The target is immediate-early protein ICP-18 from Frog virus 3.

Target sequence: MRMIQAYLCDSVSGEPYTCKGDLCEIPFNRNFTIDLVNLSVSTEFQVKITMTPHHDLGTFVVEPKNVFSIKRAVKGDAAFKVERAAGWLPDTPQVLTLFVYERLNPVEWHSECMYENLETDGGTVIVPGEATGQRFGTATEVPTMFLFKRMFVVKGV

Starting binder sequence: SKLARQLAAIGRQILDIKRVQKKMAKLRERHRQRMEKKQRALYYGEEDLSEEEEAQDAKDKKEYKRLKKKLDRMLARLAEMIAEAQQ

In silico complex, binder last:
């Protein structure tokens, strides 16, 4: 079992869409989120997300024992939505590709350091913003190791 | 089907985890605001925290620790549920 999991979720209900393999059927005109689930106790993951053709949605850091809901691309403020193609052209599925990396320079958590972060200041933690106005913090650059690629073929229904 | 029920259960667990994370985020923000007020009192001579504010911060810390333990259990259960669904 991989310690980082990804789901496409309805923005209103929060329920994940059922996918058959890579194929995920999402209702037209419904906003969705990309939910990243980090089950590890200590590993930070770095996830680069792209959408075909070659659209970079951003790179996101997911802290240990955390669920991070990505509601929009880093650049721009539009929610993710499946729209029906205009005109006479057939609807073309979009492909979301997640490139998953392990961050190799983890902060060493000494119990005293963890205590101070809880007691003296908030520490440096990247926290997702609010739904329609989601804000992203800047993460420290660290060495990474590529782990795997995950694809979602998104089809409107 | 069995897989459909398993995925629905995973979805509900994720939703519950997100609710706990939201509560924890509110407590962190309240604490951050209190620390900012203490900092301004120290450096700019502004009003310091009252006894009531200090007491509430202590209560918030206890609630945060309780929620952290709950979150850990919920994530452990989620891991079991995902492992079962992937068999």
């Amino acid at each position: 079992m991989r310690m980082i999991q990804a789901y496409l979720c309805d923005s209103v209900s929060g329920e994940p869409y059922t996918c058959k393999g890579d194929l995920c059927e999402i209702p037209f005109n419904r906003n969705f989120t990309i939910d990243l689930v980090n089950l590890s106790v200590s590993t930070e993951f770095q996830v680069k997300i792209t959408m075909t053709p070659h659209h970079d949605l951003g790179t996101f850091v997911v802290e240990p024992k955390n669920v991070f809901s990505i509601k929009r691309a880093v650049k721009g403020d539009a929610a993710f939505k499946v729209e029906r193609a205009a005109g006479w052209l057939p609807d073309t599925p979009q492909v979301l590709t997640l490139f998953v990396y392990e961050r190799l320079n983890p902060v060493e958590w000494h119990s005293e350091c963890m205590y101070e972060n809880l007691e003296t200041d908030g520490g440096t933690v990247i926290v997702p913003g609010e739904a329609t106005g989601q804000r992203f913090g800047t993460a420290t650059e660290v060495p990474t190791m590529f782990l795997f690629k995950r694809m979602f073929v998104v089809k409107g229904v | 089907s069995k897989l459909a029920r398993q995925l629905a259960a995973i979805g509900r667990q994720i939703l519950d985890i997100k609710r706990v994370q939201k509560k924890m985020a509110k407590l962190r923000e309240r604490h951050r605001q209190r620390m900012e007020k203490k900092q301004r009192a120290l450096y700019y001579g502004e009003e310091d925290l009252s006894e009531e504010e200090e007491a509430q911060d202590a209560k918030d810390k206890k609630e945060y620790k309780r929620l952290k333990k709950k979150l850990d259990r919920m994530l452990a259960r989620l891991a079991e549920m995902i492992a079962e669904a992937q068999q």

All structures and effects on binding described here are computational predictions, not measurements.

## Trial 1

With Q21L/L71D/L75I, predicted binding is probably compromised relative to the starting design, which is retained. Before editing, the binder's Gln21 (helix 1) hydrogen-bonds to target Asn66 and the Val67 backbone, while its Leu75 and, marginally, Leu71 (helix 2) meet target Lys65. The variant cannot be placed reliably, perhaps partly because a leucine side chain cannot form those hydrogen bonds.

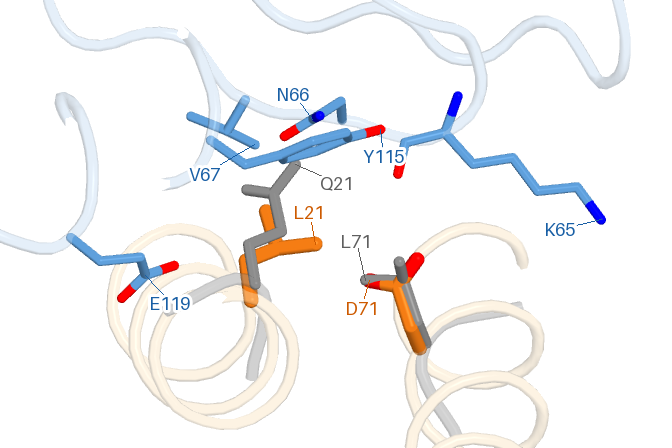
Q21L/L71D near target Lys65, Asn66 and Val67, with the previous binder overlaid on the new pose (old side chains gray, new orange, target residues blue). Throughout, dashed lines are the polar contacts of just the one model drawn; the text follows the consensus of the predictions, so the two can differ.

## Trial 2

For the L49P/S50T variant, predicted affinity stays about level, and the edits are dropped. Neither binder loop position contacts the target steadily, before or after. Elsewhere, helix 2 gains packing against target Glu119, while binder Ile10 leaves target Tyr7.

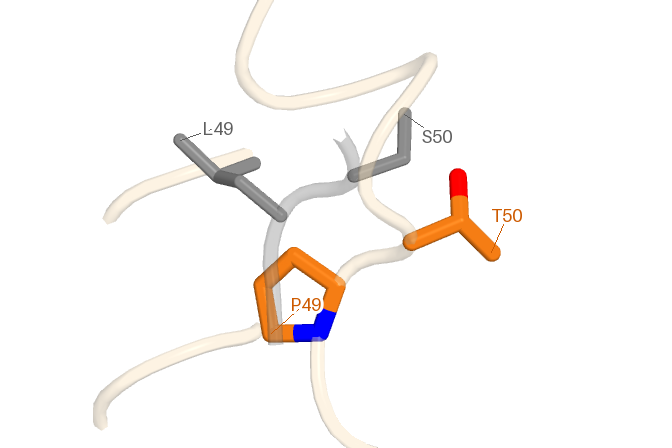
L49P/S50T, with no target residue close enough to draw.

## Trial 3

For the I10F/I82L variant, the modelled interface binds far worse, and the starting design stands. Binder Ile10 originally rests against target Tyr7, and binder Ile82 against target Met1 and Gln5. A bulkier ring or different branching may spoil that fit, but the variant yields no dependable pose to examine.

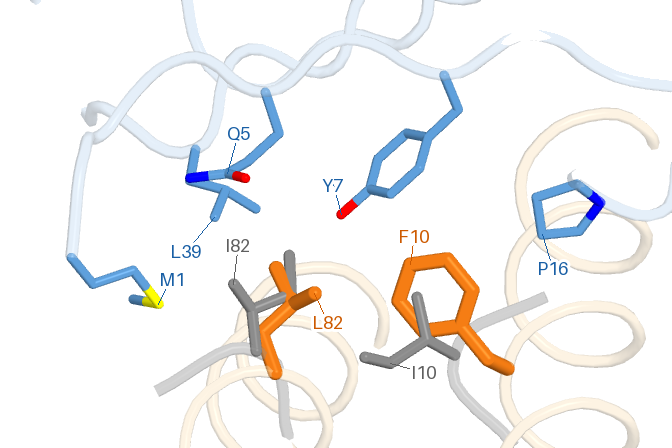
I10F/I82L near target Met1, Gln5 and Tyr7.

## Trial 4

Making Y64H/L71K is predicted to improve binding, and this becomes the best design so far. On binder helix 2, Leu71 only grazes the target, whereas Lys71 hydrogen-bonds to target Asn66 and the Lys65 backbone. The pose shifts, and binder Gln21 loses its own bond to Asn66. Since His64 has no stable contact, the long, polar lysine is the likelier contributor, although it is not tested alone.

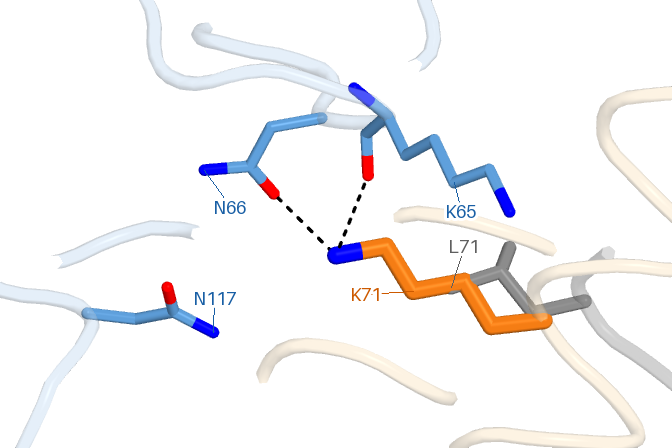
L71K beside target Lys65, Asn66 and Asn117.

## Trial 5

For D57E/H64Y/K71L, computed affinity falls sharply, and the edits are discarded. The variant undoes trial 4, lengthens a non-contacting acidic side chain on helix 2, and has no reliable pose. Losing the hydrogen bonds of binder Lys71 plausibly matters, but cannot explain everything, since the starting design docks without them.

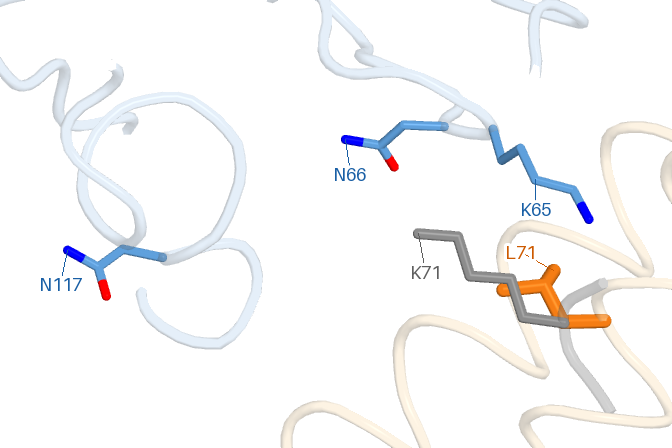
K71L beside target Lys65, Asn66 and Asn117.

## Trial 6

The R28K/H31F variant is expected to bind much like the best design so far and is not kept. On binder helix 1, Arg28 merely brushes target Glu116, and neither new side chain finds a steady partner. Binder Gln21 regains its bond to target Asn66 and binder Ala25 reaches target Gln134, while binder Ile10 loses its packing.

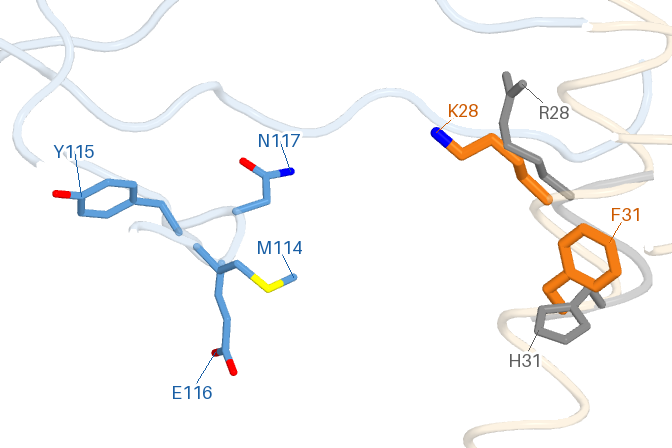
R28K/H31F near target Met114 through Asn117.

## Trial 7

If G11L/H64G were made, modelled binding would be severely compromised, so neither edit is adopted. Binder Gly11 lies just within reach of target Pro16, where leucine may not fit. Binder His64 lacks steady contacts, but glycine there could loosen helix 2. Without a trustworthy pose, both explanations remain conjecture.

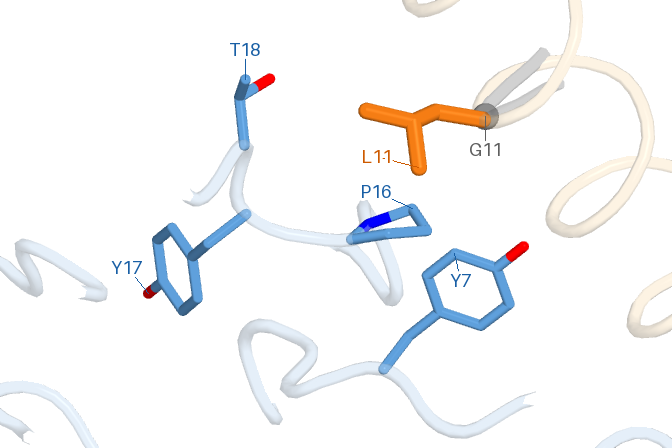
G11L near target Tyr7 and Pro16, with the previous binder overlaid on the new pose.

## Trial 8

For L49P/A83V, predicted affinity holds about level, and the edits are set aside. Valine at binder position 83, on helix 2, packs against target Met1, which alanine scarcely reaches, while the loop proline finds no partner. Possibly offsetting this, binder Leu15 leaves target Gly14, and binder Gln86 loses its hydrogen bond to target Gln5.

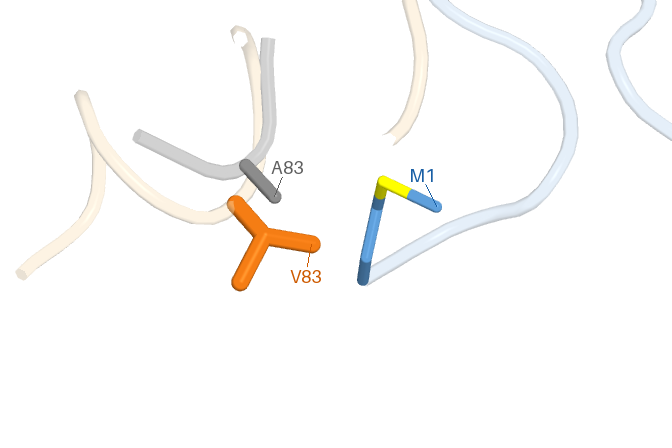
A83V beside target Met1.

## Trial 9

For L15R/R28M, the computed interface binds slightly better, and both helix 1 edits are carried forward. Binder Met28 trades arginine's glancing contact with target Glu116 for packing against Leu118. Binder Arg15 gives up leucine's contact with target Gly14 and only skims Ser13, and binder Lys18 loses its hydrogen bond to target Ser69. The new hydrophobic contact may narrowly outweigh these losses.

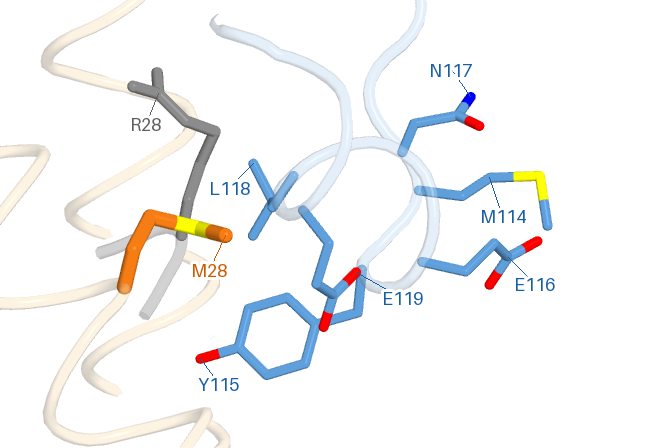
R28M near target Glu116 and Leu118.

## Trial 10

Introducing M28R/H64Y leaves predicted binding essentially untouched, and the best design so far stands. In a shifted pose, binder Arg28 lies against target Val125 instead of Leu118, while binder Tyr64 hydrogen-bonds to target Tyr115 and packs against it and Glu119. Binder Ile10 leaves target Tyr7, so the shift may simply exchange one set of contacts for another.

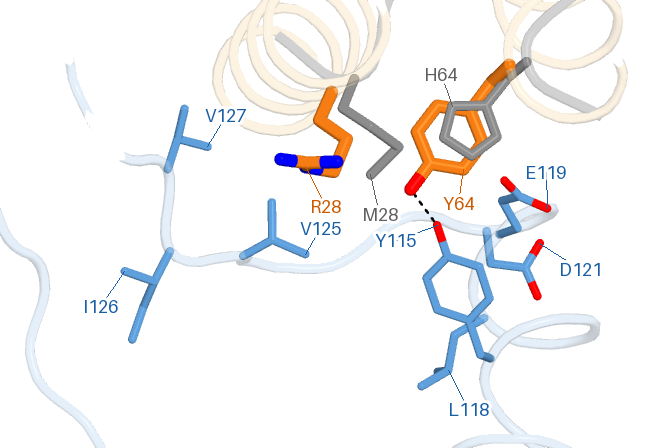
M28R/H64Y near target Tyr115, Leu118, Glu119 and Val125.

## Trial 11

For H64L/A79W, modelled affinity stays roughly level, and the edits are dropped. On binder helix 2, Ala79 sits against target Leu39, whereas tryptophan meets Met1 and Met3 as the pose moves. Binder Leu64 has no stable contact. The large ring appears tolerated, with no evident advantage over alanine.

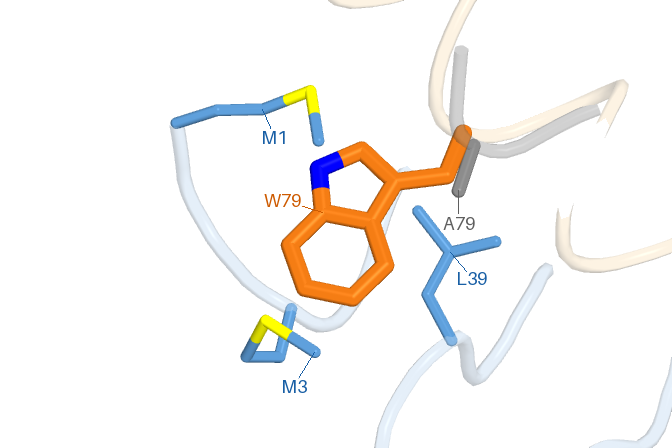
A79W near target Met1, Met3 and Leu39.

## Trial 12

The K18L/L42K/K68S variant is predicted to bind better and becomes the best design so far. On helix 1, binder Leu18 gives up lysine's salt bridge to target Asp35 but packs against Ser69 as well as Val67. Binder Arg15 takes over the salt bridge and hydrogen-bonds to the target's Gly14 backbone. Binder Lys42 and Ser68 lack steady contacts, so this rearrangement plausibly explains the gain, though no edit is isolated.

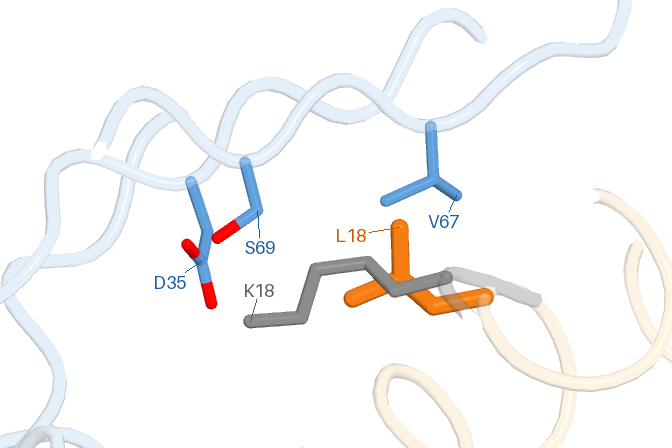
K18L beside target Asp35, Val67 and Ser69.

## Trial 13

With R15K/M28R/Q86N, computed binding is severely compromised, and the edits are rejected. The pose shifts, and binder Lys15 loses arginine's bonds to target Gly14 and Asp35. Binder Asn86, shorter than glutamine, no longer hydrogen-bonds to target Gln5, while binder position 28 has no stable contact either way. The losses suggest that reach and hydrogen-bonding geometry matter even when charge or polarity is preserved.

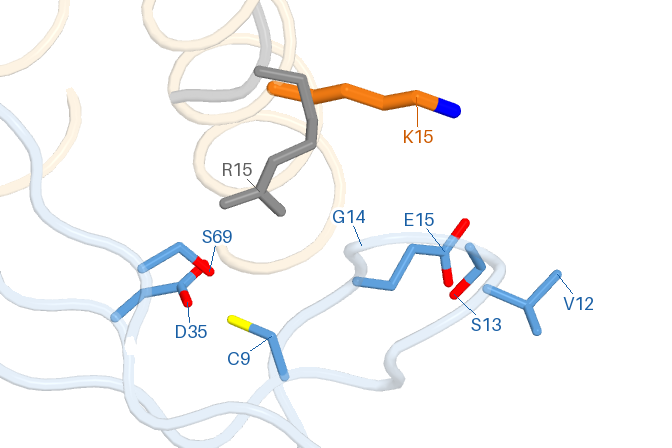
R15K near target Val12, Ser13, Gly14 and Asp35.

## Trial 14

For A9G/D60N/A83V, predicted affinity rises slightly, and all three edits are kept. Binder Val83 again packs against target Met1, and binder Leu7 gains target Pro16, while binder positions 9 and 60 remain without steady contacts. Unlike in trial 8, binder Gln86 keeps its hydrogen bond, which may let the extra packing count, but valine cannot be credited alone.

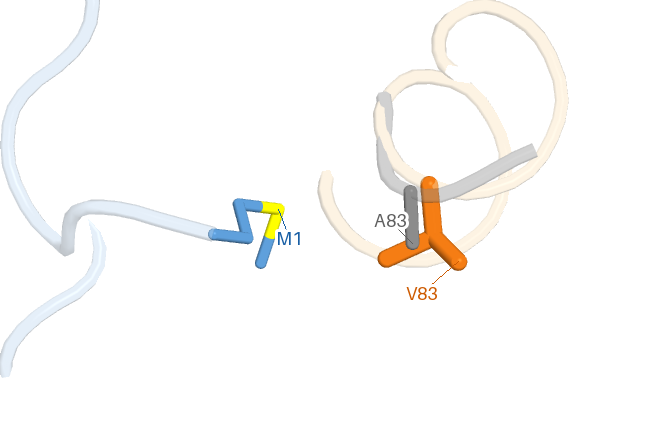
A83V beside target Met1.

## Trial 15

For L49P/R77K, the modelled interface binds about the same, and the edits are not retained. Neither the binder's loop position 49 nor its helix 2 position 77 engages the target. Helix 1 gains packing against target Tyr7, Thr18 and Glu116 and loses it at Ala131, with no evident net benefit.

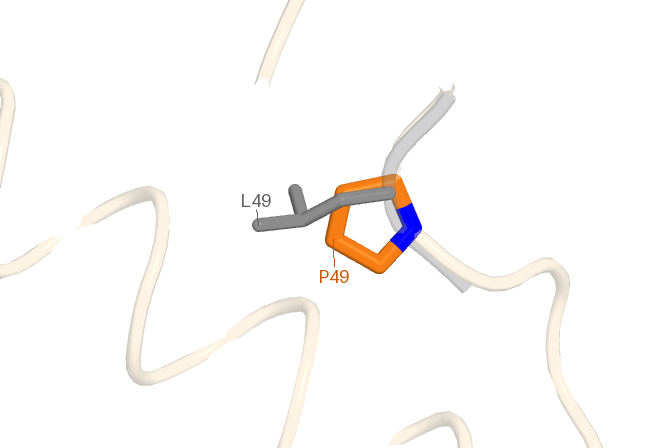
L49P, with the previous binder overlaid on the new pose and no target residue close enough to draw.

## Trial 16

If Q33A/Y44N were made, predicted binding would hardly change, so the best design so far stands. Both helix 1 positions lack steady target contacts, before and after. Elsewhere, binder Lys26 meets target Ala131, while binder Glu29 approaches the similarly charged target Glu130.

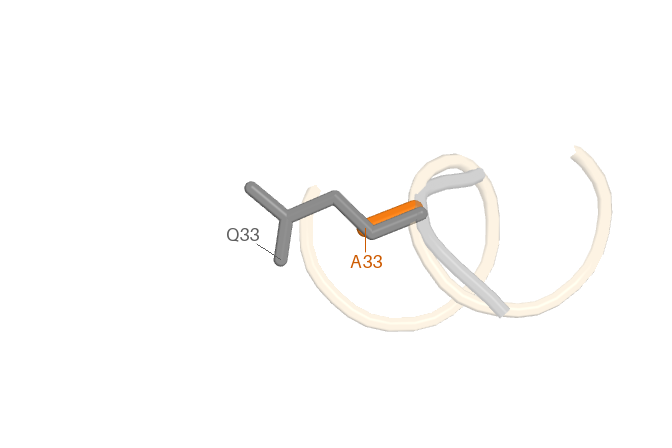
Q33A, with no target residue near enough to show.

## Trial 17

For G11E/L18V/Q21W, computed affinity falls steeply, and these helix 1 edits are discarded. No reliable pose emerges. Tryptophan probably cannot reproduce the hydrogen bonds from binder Gln21 to target Asn66 and Val67, and valine may be too short to replace binder Leu18 against target Val67 and Ser69. Glutamate at binder position 11 could also crowd target Gly14 and Pro16.

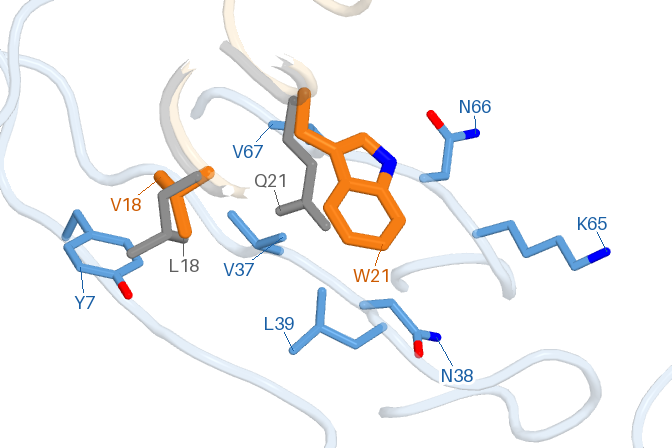
L18V/Q21W near target Val37, Asn66 and Val67, with the previous binder overlaid on the new pose.

## Trial 18

The A8E/M24I/Q86S variant is predicted to bind worse and is not kept. Binder Glu8 retains alanine's contact with target Glu15 but brings negative charges together. Binder Ser86 loses the hydrogen bond to target Gln5, and binder Leu7 leaves target Pro16. Binder position 24 has no steady contact, so repulsion and the lost interactions are the likelier causes.

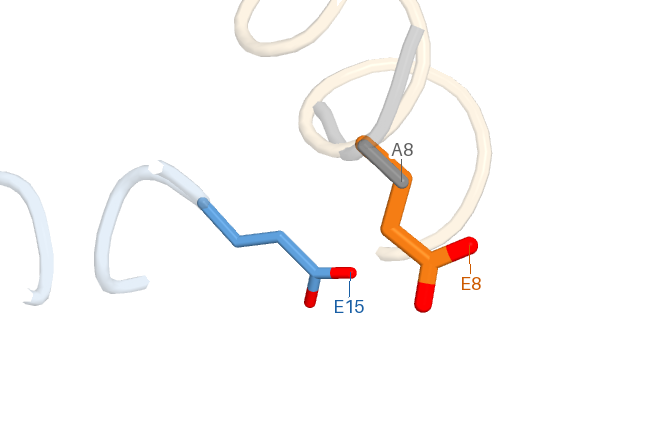
A8E beside target Glu15.

## Final design

The overall best design comes from trial 14 and carries A9G/L15R/K18L/R28M/L42K/D60N/Y64H/K68S/L71K/A83V. It is predicted to bind far better than the starting design, with a confidently modelled interface.

Final binder sequence: SKLARQLAGIGRQIRDILRVQKKMAKLMERHRQRMEKKQRAKYYGEEDLSEEEEAQDAKNKKEHKRLSKKKDRMLARLAEMIVEAQQ

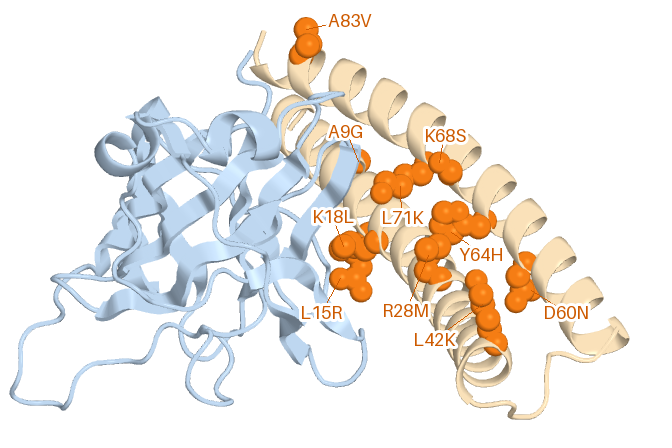
The final complex, with the target pale blue, the binder pale orange and side chains that differ from the start as orange spheres.

The predictions favor two helices that lay aliphatic side chains across the target's strands. On helix 1, binder Ile10, Ile14, Ile17 and Leu18 cover target Tyr7, Val37, Val67 and Ser69. On helix 2, binder Leu78, Ala79, Ile82 and Val83 extend this patch to target Leu39, Gln5 and Met1.

Around it, they favor polar side chains with sufficient reach: binder Gln21 and Lys71 for target Asn66 and the neighboring backbone, binder Asp72 for target Lys65, and binder Gln86 for target Gln5. Arginine appears preferable to lysine at binder position 15, although the final model shows only its packing against target Gly14, without the salt bridge.

The predictions argue against enlarging binder Gly11, replacing Gln21 or Lys71, shortening Gln86, combining I10F with I82L, or placing an acid beside target Glu15, though each warning rests on edits made in groups. Changes to the binder's connecting loop bring no predicted benefit.